User: The target is a macrolide ABC transporter ATP-binding protein. Where does this nanobody sit on it?

Target: MIELKGVKKIYQMDHVKVAALRGIDLKIEEGEYVAIMGPSGSGKSTLMHIIGCLDRPTEGLYIFRNTPVHELTEEKLAEIRRDRVGFVFQNFNLLPRITARENVELPMIYKGIKAKERHQRAVELLRKVGLGARVNHKPTELSGGERQRVAIARALANEPDIILADEPTGNLDTKTEEEILKIFDQLWDEGKTIIVVTHDPEVAAHAKRIIHIRDGKIVD

Starting nanobody: EVQLVESGGGLVKPGGSLRLSCAASGFSISDYIMAWFRQAPGKEREFVSAITPGGRTSYVDSVKGRFTISRDNAKNSLYLQMNSLRAEDTAVYYCAAFLVDFGVAPILEYWGQGTLVTVSS

Predicted complex (target, then binder):
């Protein structure tokens, strides 16, 4: 699914170079549930951005399902993000002026899915995450846990190759966090590939494989 | 300052036609999903039509075949050609723009103030 070889990421800011990743070797297979753990400044967010095709390596190789991502144009990166990656963010990243159902439909609009079909699929996905009764509510009418359920449903909309979650329970209380993590467990049981970036050992414990990153490198 | 300004609404008899325009300023529509929504009196706002940056279109079933959405990126404008109008098409029509790359935060939405379309005998 995902293969990184010698991946480096170096940011040039005026006269300062910041080596956020210093040589990452990593392989993730289809159907894995992986946690990427590290402290603030470890490079875990930079690694997540490379994996999610939000950015490309400065050096090294990144192969995503036989596609050499390190060679792609910005336009091709955007296509992969749209069609093959489902994102779940700590702050939900939902549009507040449209409904939960309409938020879930947005990725399908980009893909050209017809209005009736995307409506039906959005309702099905919201039911799957336990929001069947709230499909017409706006995010401002939803709790944080309910907003994250909408975000998970949206991430599934285009049937992505991977679900990439950045601190997906960081704004939630402990009980709500367990409910959200149970949804990820269920998605993994269905064969989904899940990658969670977190600093929280409790969140990471739900993954089947934990990768530790420190100072831009994978460590044991 | 970002603005979407709709025009072209008015009173029309059933079976008639109107062309709505939406002029965007303060940003380029080139990378946005552009859409029309409408809100009839006493009803919730509903989706009417959308057009992607790549030109793919979609329509709610009730307007399919009668309405045509188009965009002109050079004029920074969105259009809705409405033919065979019916009484149930009476609503305030809103232009909307969505920048929706879900890996890139923040995602953005812009809305116009709306233009009234009245279809009446």
């Amino acid at each position: 699914m995902i293969e990184l070889k010698g991946v480096k990421k170096i940011y040039q800011m005026d006269h300062v170079k910041v080596a956020a990743l210093r040589g990452i070797d990593l392989k993730i297979e289809e159907g894995e549930y992986v946690a990427i753990m590290g402290p603030s400044g470890s490079g875990k967010s930079t690694l997540m951005h490379i994996i999610g095709c939000l950015d490309r390596p400065t050096e090294g190789l990144y192969i995503f399902r036989n596609t050499p991502v390190h060679e792609l144009t910005e336009e091709k990166l955007a296509e992969i993000r749209r069609d093959r990656v489902g994102f779940v963010f700590q702050n939900f990243n939902l549009l507040p002026r449209i409904t939960a159902r309409e938020n879930v439909e947005l990725p399908m609009i980009y893909k050209g899915i017809k209005a009736k079909e995307r409506h039906q699929r959005a309702v099905e996905l919201l039911r799957k995450v336990g929001l069947g009764a709230r499909v017409n509510h706006k995010p401002t009418e939803l709790s944080g846990g309910e907003r994250q359920r909408v975000a998970i449903a949206r991430a599934l909309a285009n049937e992505p190759d991977i679900i990439l979650a950045d601190e997906p329970t960081g704004n939630l209380d402990t009980k709500t966090e367990e409910e959200i993590l149970k949804i990820f467990d269920q998605l993994w049981d269905e064969g989904k590939t899940i990658i969670v970036v977190t600093h929280d050992p409790e969140v990471a414990a739900h993954a089947k494989r934990i990768i530790h990153i420190r100072d831009g490198k994978i460590v044991d | 300052e970002v603005q979407l300004v709709e025009s072209g609404g008015g009173l029309v008899k059933p079976g008639g036609s109107l062309r709505l325009s939406c002029a965007a300023s303060g940003f380029s529509i080139s990378d946005y999903i552009m859409a029309w929504f409408r809100q009839a009196p006493g009803k919730e706002r509903e989706f009417v039509s959308a057009i992607t940056p790549g030109g793919r279109t979609s329509y709610v079933d009730s307007v399919k075949g009668r309405f045509t959405i188009s965009r002109d990126n050079a004029k920074n404008s969105l259009y809705l050609q409405m033919n065979s109008l019916r009484a149930e098409d009476t609503a305030v029509y809103y232009c909307a723009a969505f920048l929706v790359d879900f890996g890139v935060a923040p995602i953005l939405e812009y809305w116009g103030q709306g233009t009234l379309v009245t279809v009446s005998s």

Model: The site spans a helical patch around target Leu106, Ile109 and Tyr110 and a loop bearing Leu95, Arg97 and Ile98, with Arg81, Arg118 and Arg154 nearby. All structures and binding effects here are computed, not measured. Numbering is sequential along each chain, with no antibody scheme.

User: What does p.Val100Leu do in the binder's CDR3?

Model: It is predicted to strengthen binding and becomes the incumbent, the best design so far, on which further changes build. Leucine keeps valine's contacts with target Leu106 and Tyr110, reaches Pro107 and adds a backbone hydrogen bond to Tyr110. Its extra carbon probably fills this hydrophobic patch better. Meanwhile, binder Phe102 moves from target Leu106 and Pro107 to Phe87, Phe89 and Asn93.

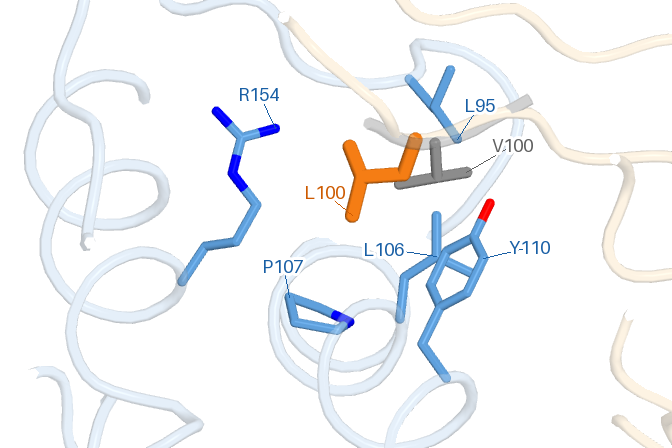
Here p.Val100Leu appears with the old side chain gray, the new one orange, and target residues including Leu106, Pro107 and Tyr110 blue. The close-ups each come from a single predicted structure, whose polar contacts are dashed; some don't hold up in repeat predictions, and the text doesn't count them.

User: And p.Phe102Val, in the same loop?

Model: Predicted affinity decreases sharply. The incumbent's phenylalanine lies against target Phe87, Phe89 and Asn93, whereas the variant cannot be placed reliably. Valine is probably too short to replace a ring among those aromatic neighbours.

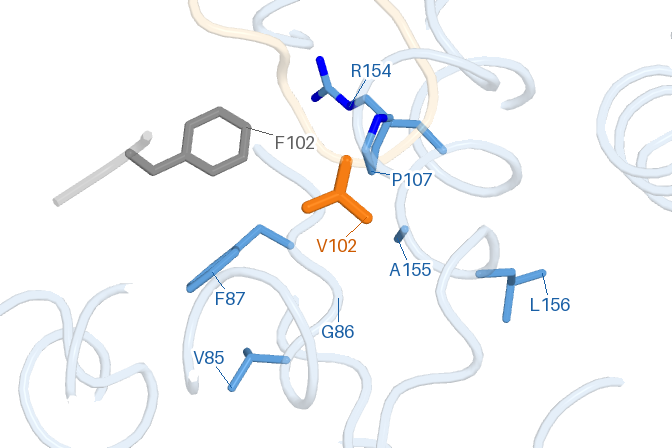
The change p.Phe102Val is overlaid on the incumbent's pose near target Phe87, Pro107 and Arg154.

User: What about p.Glu109Val, further along CDR3?

Model: The predicted effect is strongly negative. Glutamate rests against target Leu95 and Arg97 and hydrogen-bonds to the latter's backbone. No dependable arrangement emerges with valine, whose short, nonpolar side chain may be unable to support that polar contact.

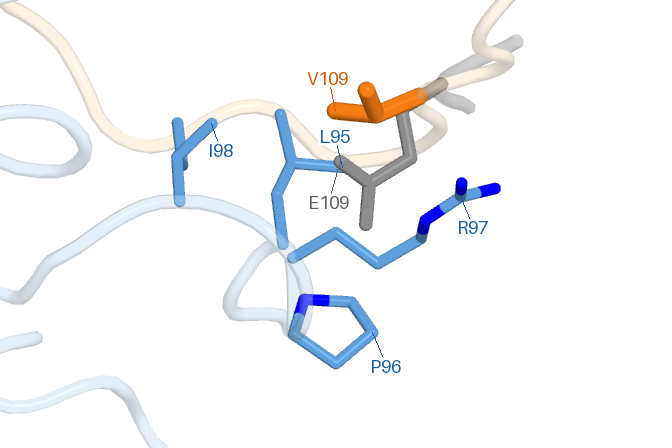
Target Leu95, Pro96 and Arg97 surround p.Glu109Val, laid onto the incumbent's pose.

User: How does p.Ile33Glu fare in CDR1?

Model: It comes out far behind in the prediction. Isoleucine covers target Ile109 and Tyr110, and burying a charge there would probably be costly, though the variant's own position is uncertain.

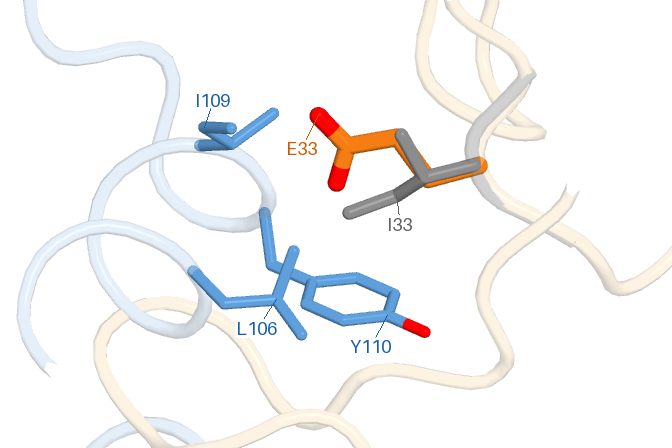
The incumbent's pose frames p.Ile33Glu beside target Ile109 and Tyr110.

User: Back in CDR3, what does p.Glu109Leu give?

Model: It is predicted to destabilize the complex greatly, leaving no trustworthy pose. Leucine is closer than valine to glutamate's size, so the loss with both suggests that polarity or charge matters beside target Arg97.

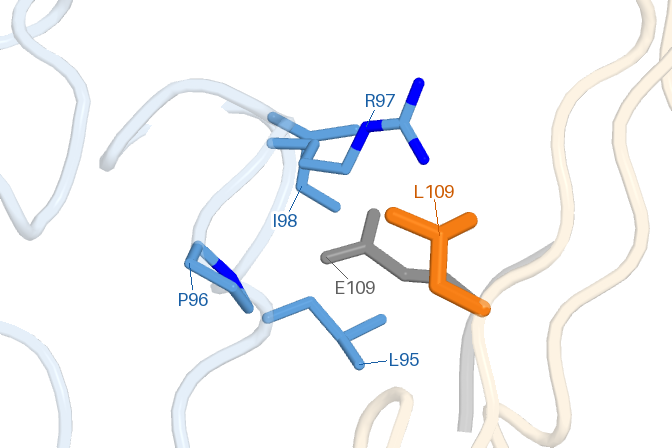
An overlay on the incumbent shows p.Glu109Leu near target Leu95 and Arg97.

User: And p.Ile33Gly in CDR1?

Model: Predicted affinity decreases steeply, and the binder's placement is unresolved. Glycine adds no charge but removes the side chain that meets target Ile109 and Tyr110. Together with the glutamate variant, this points to a need for hydrophobic bulk.

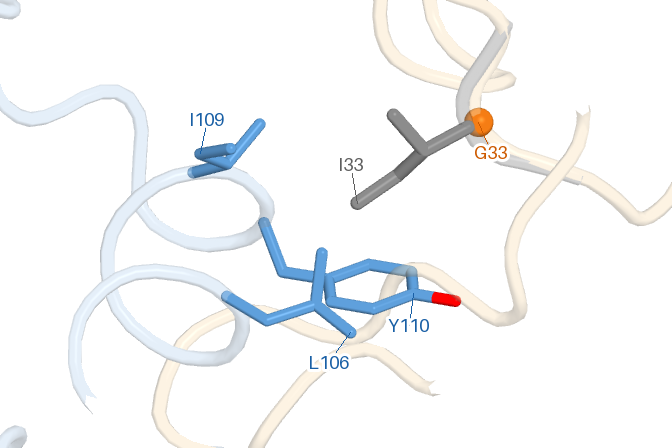
Target Leu106, Ile109 and Tyr110 flank p.Ile33Gly in the incumbent's pose.

User: What happens with p.Thr52Met in CDR2?

Model: This change is predicted to weaken binding severely. Compact threonine sits against target Ile109. The longer methionine may crowd that spot, but there is no reliable structure to confirm it.

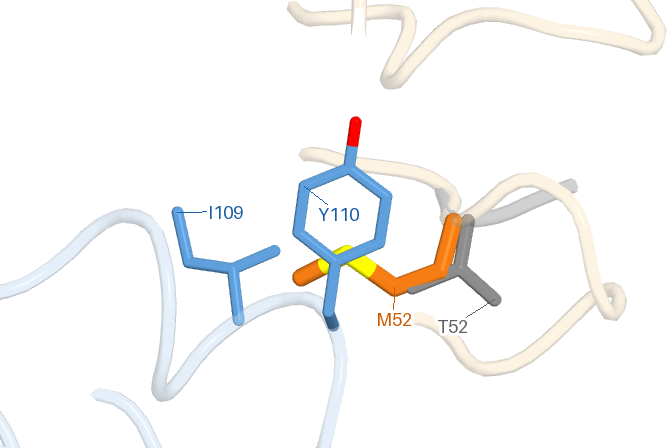
Superimposed on the incumbent, p.Thr52Met lies by target Ile109 and Tyr110.

User: How does p.Leu100Trp compare in CDR3?

Model: It comes out behind in the prediction, so leucine stays. Tryptophan retains leucine's contacts and adds target Arg154, while binder Arg45 gains a salt bridge to target Glu102. However, binder Phe102 trades target Phe89 and Asn93 for Arg81 and Arg82. The large ring may displace the loop, making leucine a better fit than either valine or tryptophan.

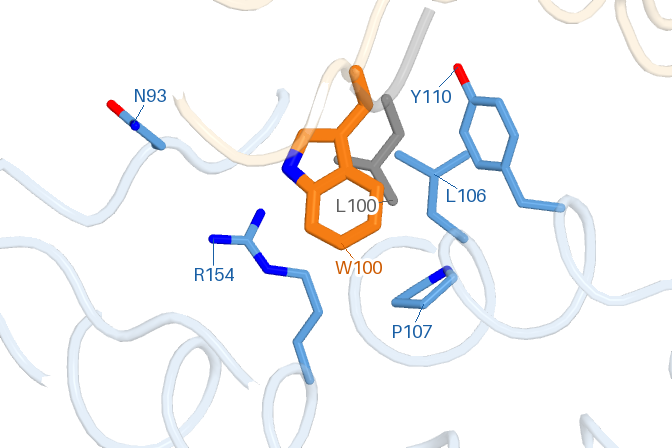
The change p.Leu100Trp is shown with target Leu106, Pro107, Tyr110 and Arg154.

User: What about p.Ala50Val + p.Ser58Tyr + p.Leu108Ile?

Model: Their combined predicted effect is strongly negative, with no credible placement. In the incumbent's CDR2, Ala50 grazes target Ile109 and Ser58 hydrogen-bonds to target Arg118; in CDR3, Leu108 brushes target Leu95. Bulky tyrosine could disrupt that bond, but no single change can be blamed.

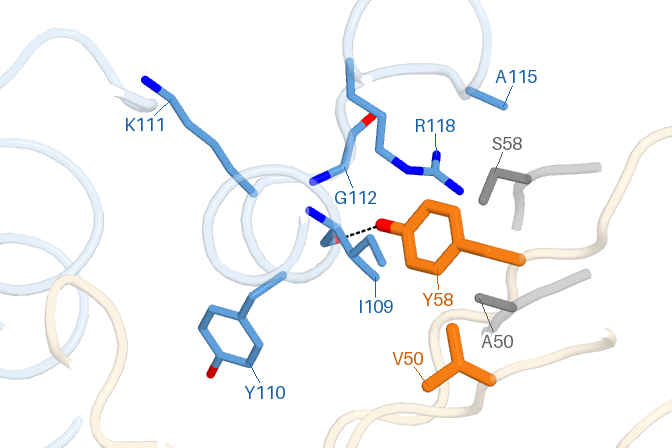
The changes p.Ala50Val + p.Ser58Tyr appear with target Ile109, Ala115 and Arg118.

User: And p.Ser58Arg alone?

Model: It is predicted to weaken binding greatly, and its contacts cannot be assigned. A small hydroxyl partner for target Arg118 gives way to a long, positive side chain, so repulsion and crowding are both plausible.

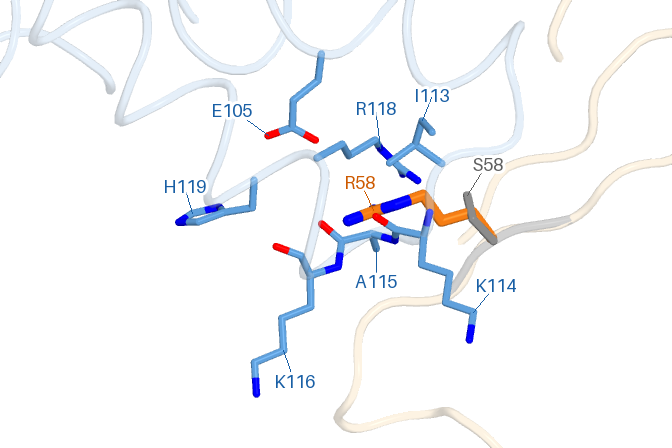
Laid onto the incumbent, p.Ser58Arg is drawn near target Glu105, Ala115 and Arg118.

User: What does p.Arg56Asp do, also in CDR2?

Model: The variant falls far behind in the prediction. Arginine hydrogen-bonds to the backbone of target Lys111. Aspartate yields no settled pose, perhaps because its side chain lacks both the reach and the hydrogen-bond donors.

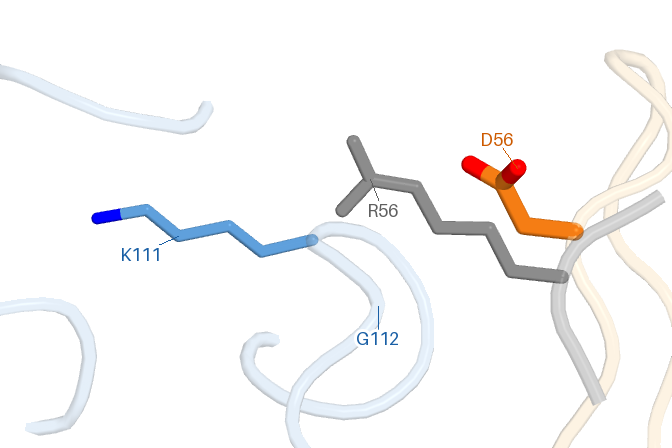
Target Lys111 and Gly112 accompany p.Arg56Asp.

User: How about p.Ile33Met + p.Gly103Val + p.Val104Leu?

Model: Together they are predicted to destabilize the complex severely, leaving its geometry uncertain. In the incumbent, Ile33 meets target Ile109 and Tyr110, while CDR3's Gly103 skims target Leu54 and Arg81, and Val104 skims that same arginine. Lost glycine flexibility or altered packing could be responsible, but the effects cannot be separated.

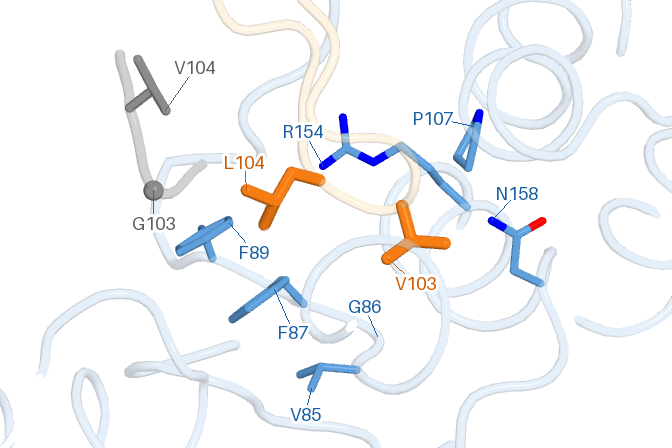
An overlay on the incumbent places p.Gly103Val + p.Val104Leu near target Phe87, Phe89 and Arg154.

User: What follows from p.Asp101Arg in CDR3?

Model: Predicted affinity increases greatly, making this the incumbent. Aspartate forms a salt bridge with target Arg81, whereas arginine has no steady partner. Elsewhere, binder Arg45 pairs with target Glu102, and binder Phe102 reaches target Leu54. Against that, binder Leu100 loses target Pro107 and Tyr110, and binder Arg56 nears the like-charged target Arg82. The loop may settle more favorably, but these mixed contacts do not explain so large a gain.

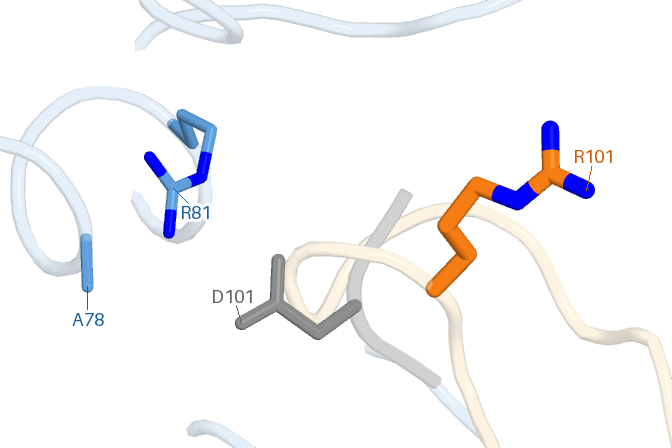
The change p.Asp101Arg is drawn with target Ala78 and Arg81.

User: And p.Pro106Ala + p.Ile107Pro + p.Glu109Pro, all in CDR3?

Model: The predicted effect is heavily negative, with no convincing pose. The incumbent's Pro106 nestles against target Leu95, Leu106 and Arg154, its Ile107 lightly meets target Asn93 and Leu95, and its Glu109 bonds to the backbone of target Arg97. Proline restricts the backbone and lacks an amide hydrogen, so these changes may jointly reshape the loop.

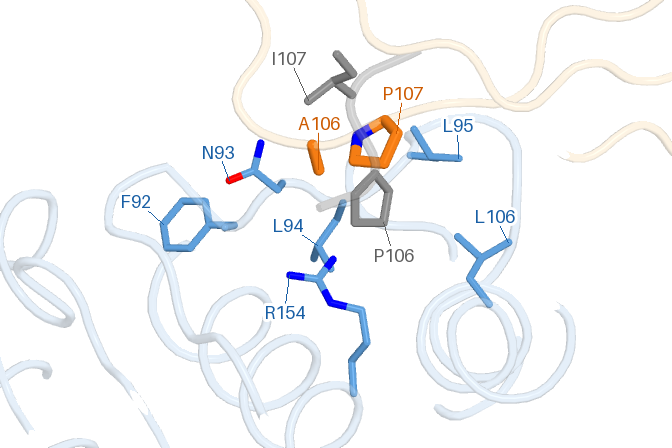
The incumbent's pose holds p.Pro106Ala + p.Ile107Pro near target Asn93, Leu95 and Arg154.

User: What about p.Ala105Ile + p.Ile107Glu + p.Leu108Lys, in that same stretch?

Model: This variant is predicted to stabilize the complex and becomes the incumbent. Where alanine meets only target Phe89, isoleucine also reaches Leu54 and Asn93. Binder positions 107 and 108 remain marginal, just brushing target Leu95, so their new charges may stay in water. Fuller packing at 105 is a plausible cause, though no variant isolates it.

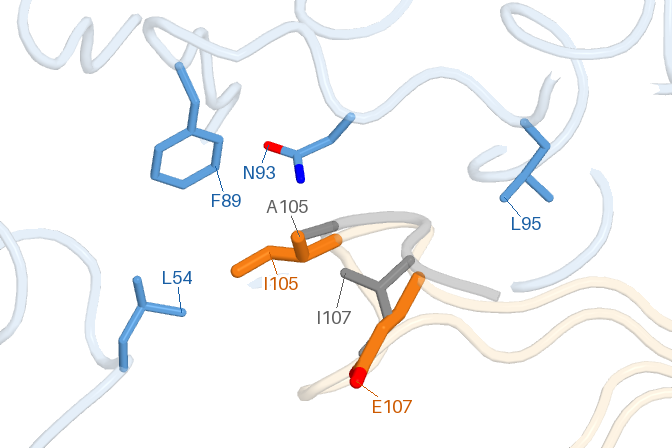
Target Leu54, Phe89, Asn93 and Leu95 appear around p.Ala105Ile + p.Ile107Glu.

User: Which design is best overall?

Model: The one carrying p.Val100Leu + p.Asp101Arg + p.Ala105Ile + p.Ile107Glu + p.Leu108Lys comes out far ahead of the start in the prediction, with a confidently modelled interface.

Its sequence: EVQLVESGGGLVKPGGSLRLSCAASGFSISDYIMAWFRQAPGKEREFVSAITPGGRTSYVDSVKGRFTISRDNAKNSLYLQMNSLRAEDTAVYYCAAFLLRFGVIPEKEYWGQGTLVTVSS

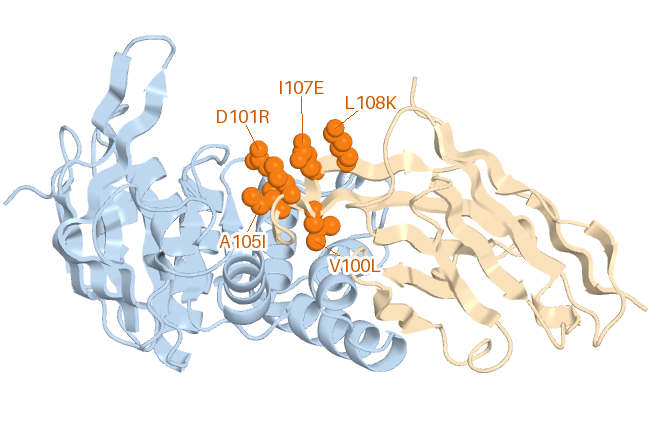
The whole complex shows the target pale blue, the binder pale orange, and side chains that differ from the start as orange spheres.

User: What does this target want from a binder?

Model: The predictions favor well-sized hydrophobic side chains: binder Ile33 and Leu100 against the target helix bearing Tyr110, and an aromatic Phe102 near target Leu54 and Arg81. They also favor a compact Thr52 and the hydrogen bonds from binder Arg56, Ser58 and Glu109 to target Lys111, Arg118 and Arg97, respectively. At binder position 101, arginine is preferred to aspartate despite the lost salt bridge.

Binder Ile105 and Pro106 add packing, and charges appear tolerated at 107 and 108, though that evidence comes from combined changes. Binder Arg45, Phe47, Pro53, Phe98 and Trp111 also line the interface but are never varied.

On the binder, the predictions argue against glutamate or glycine at 33, methionine at 52, aspartate at 56, arginine at 58, excess bulk at 100, a small side chain at 102 and aliphatic replacements at 109.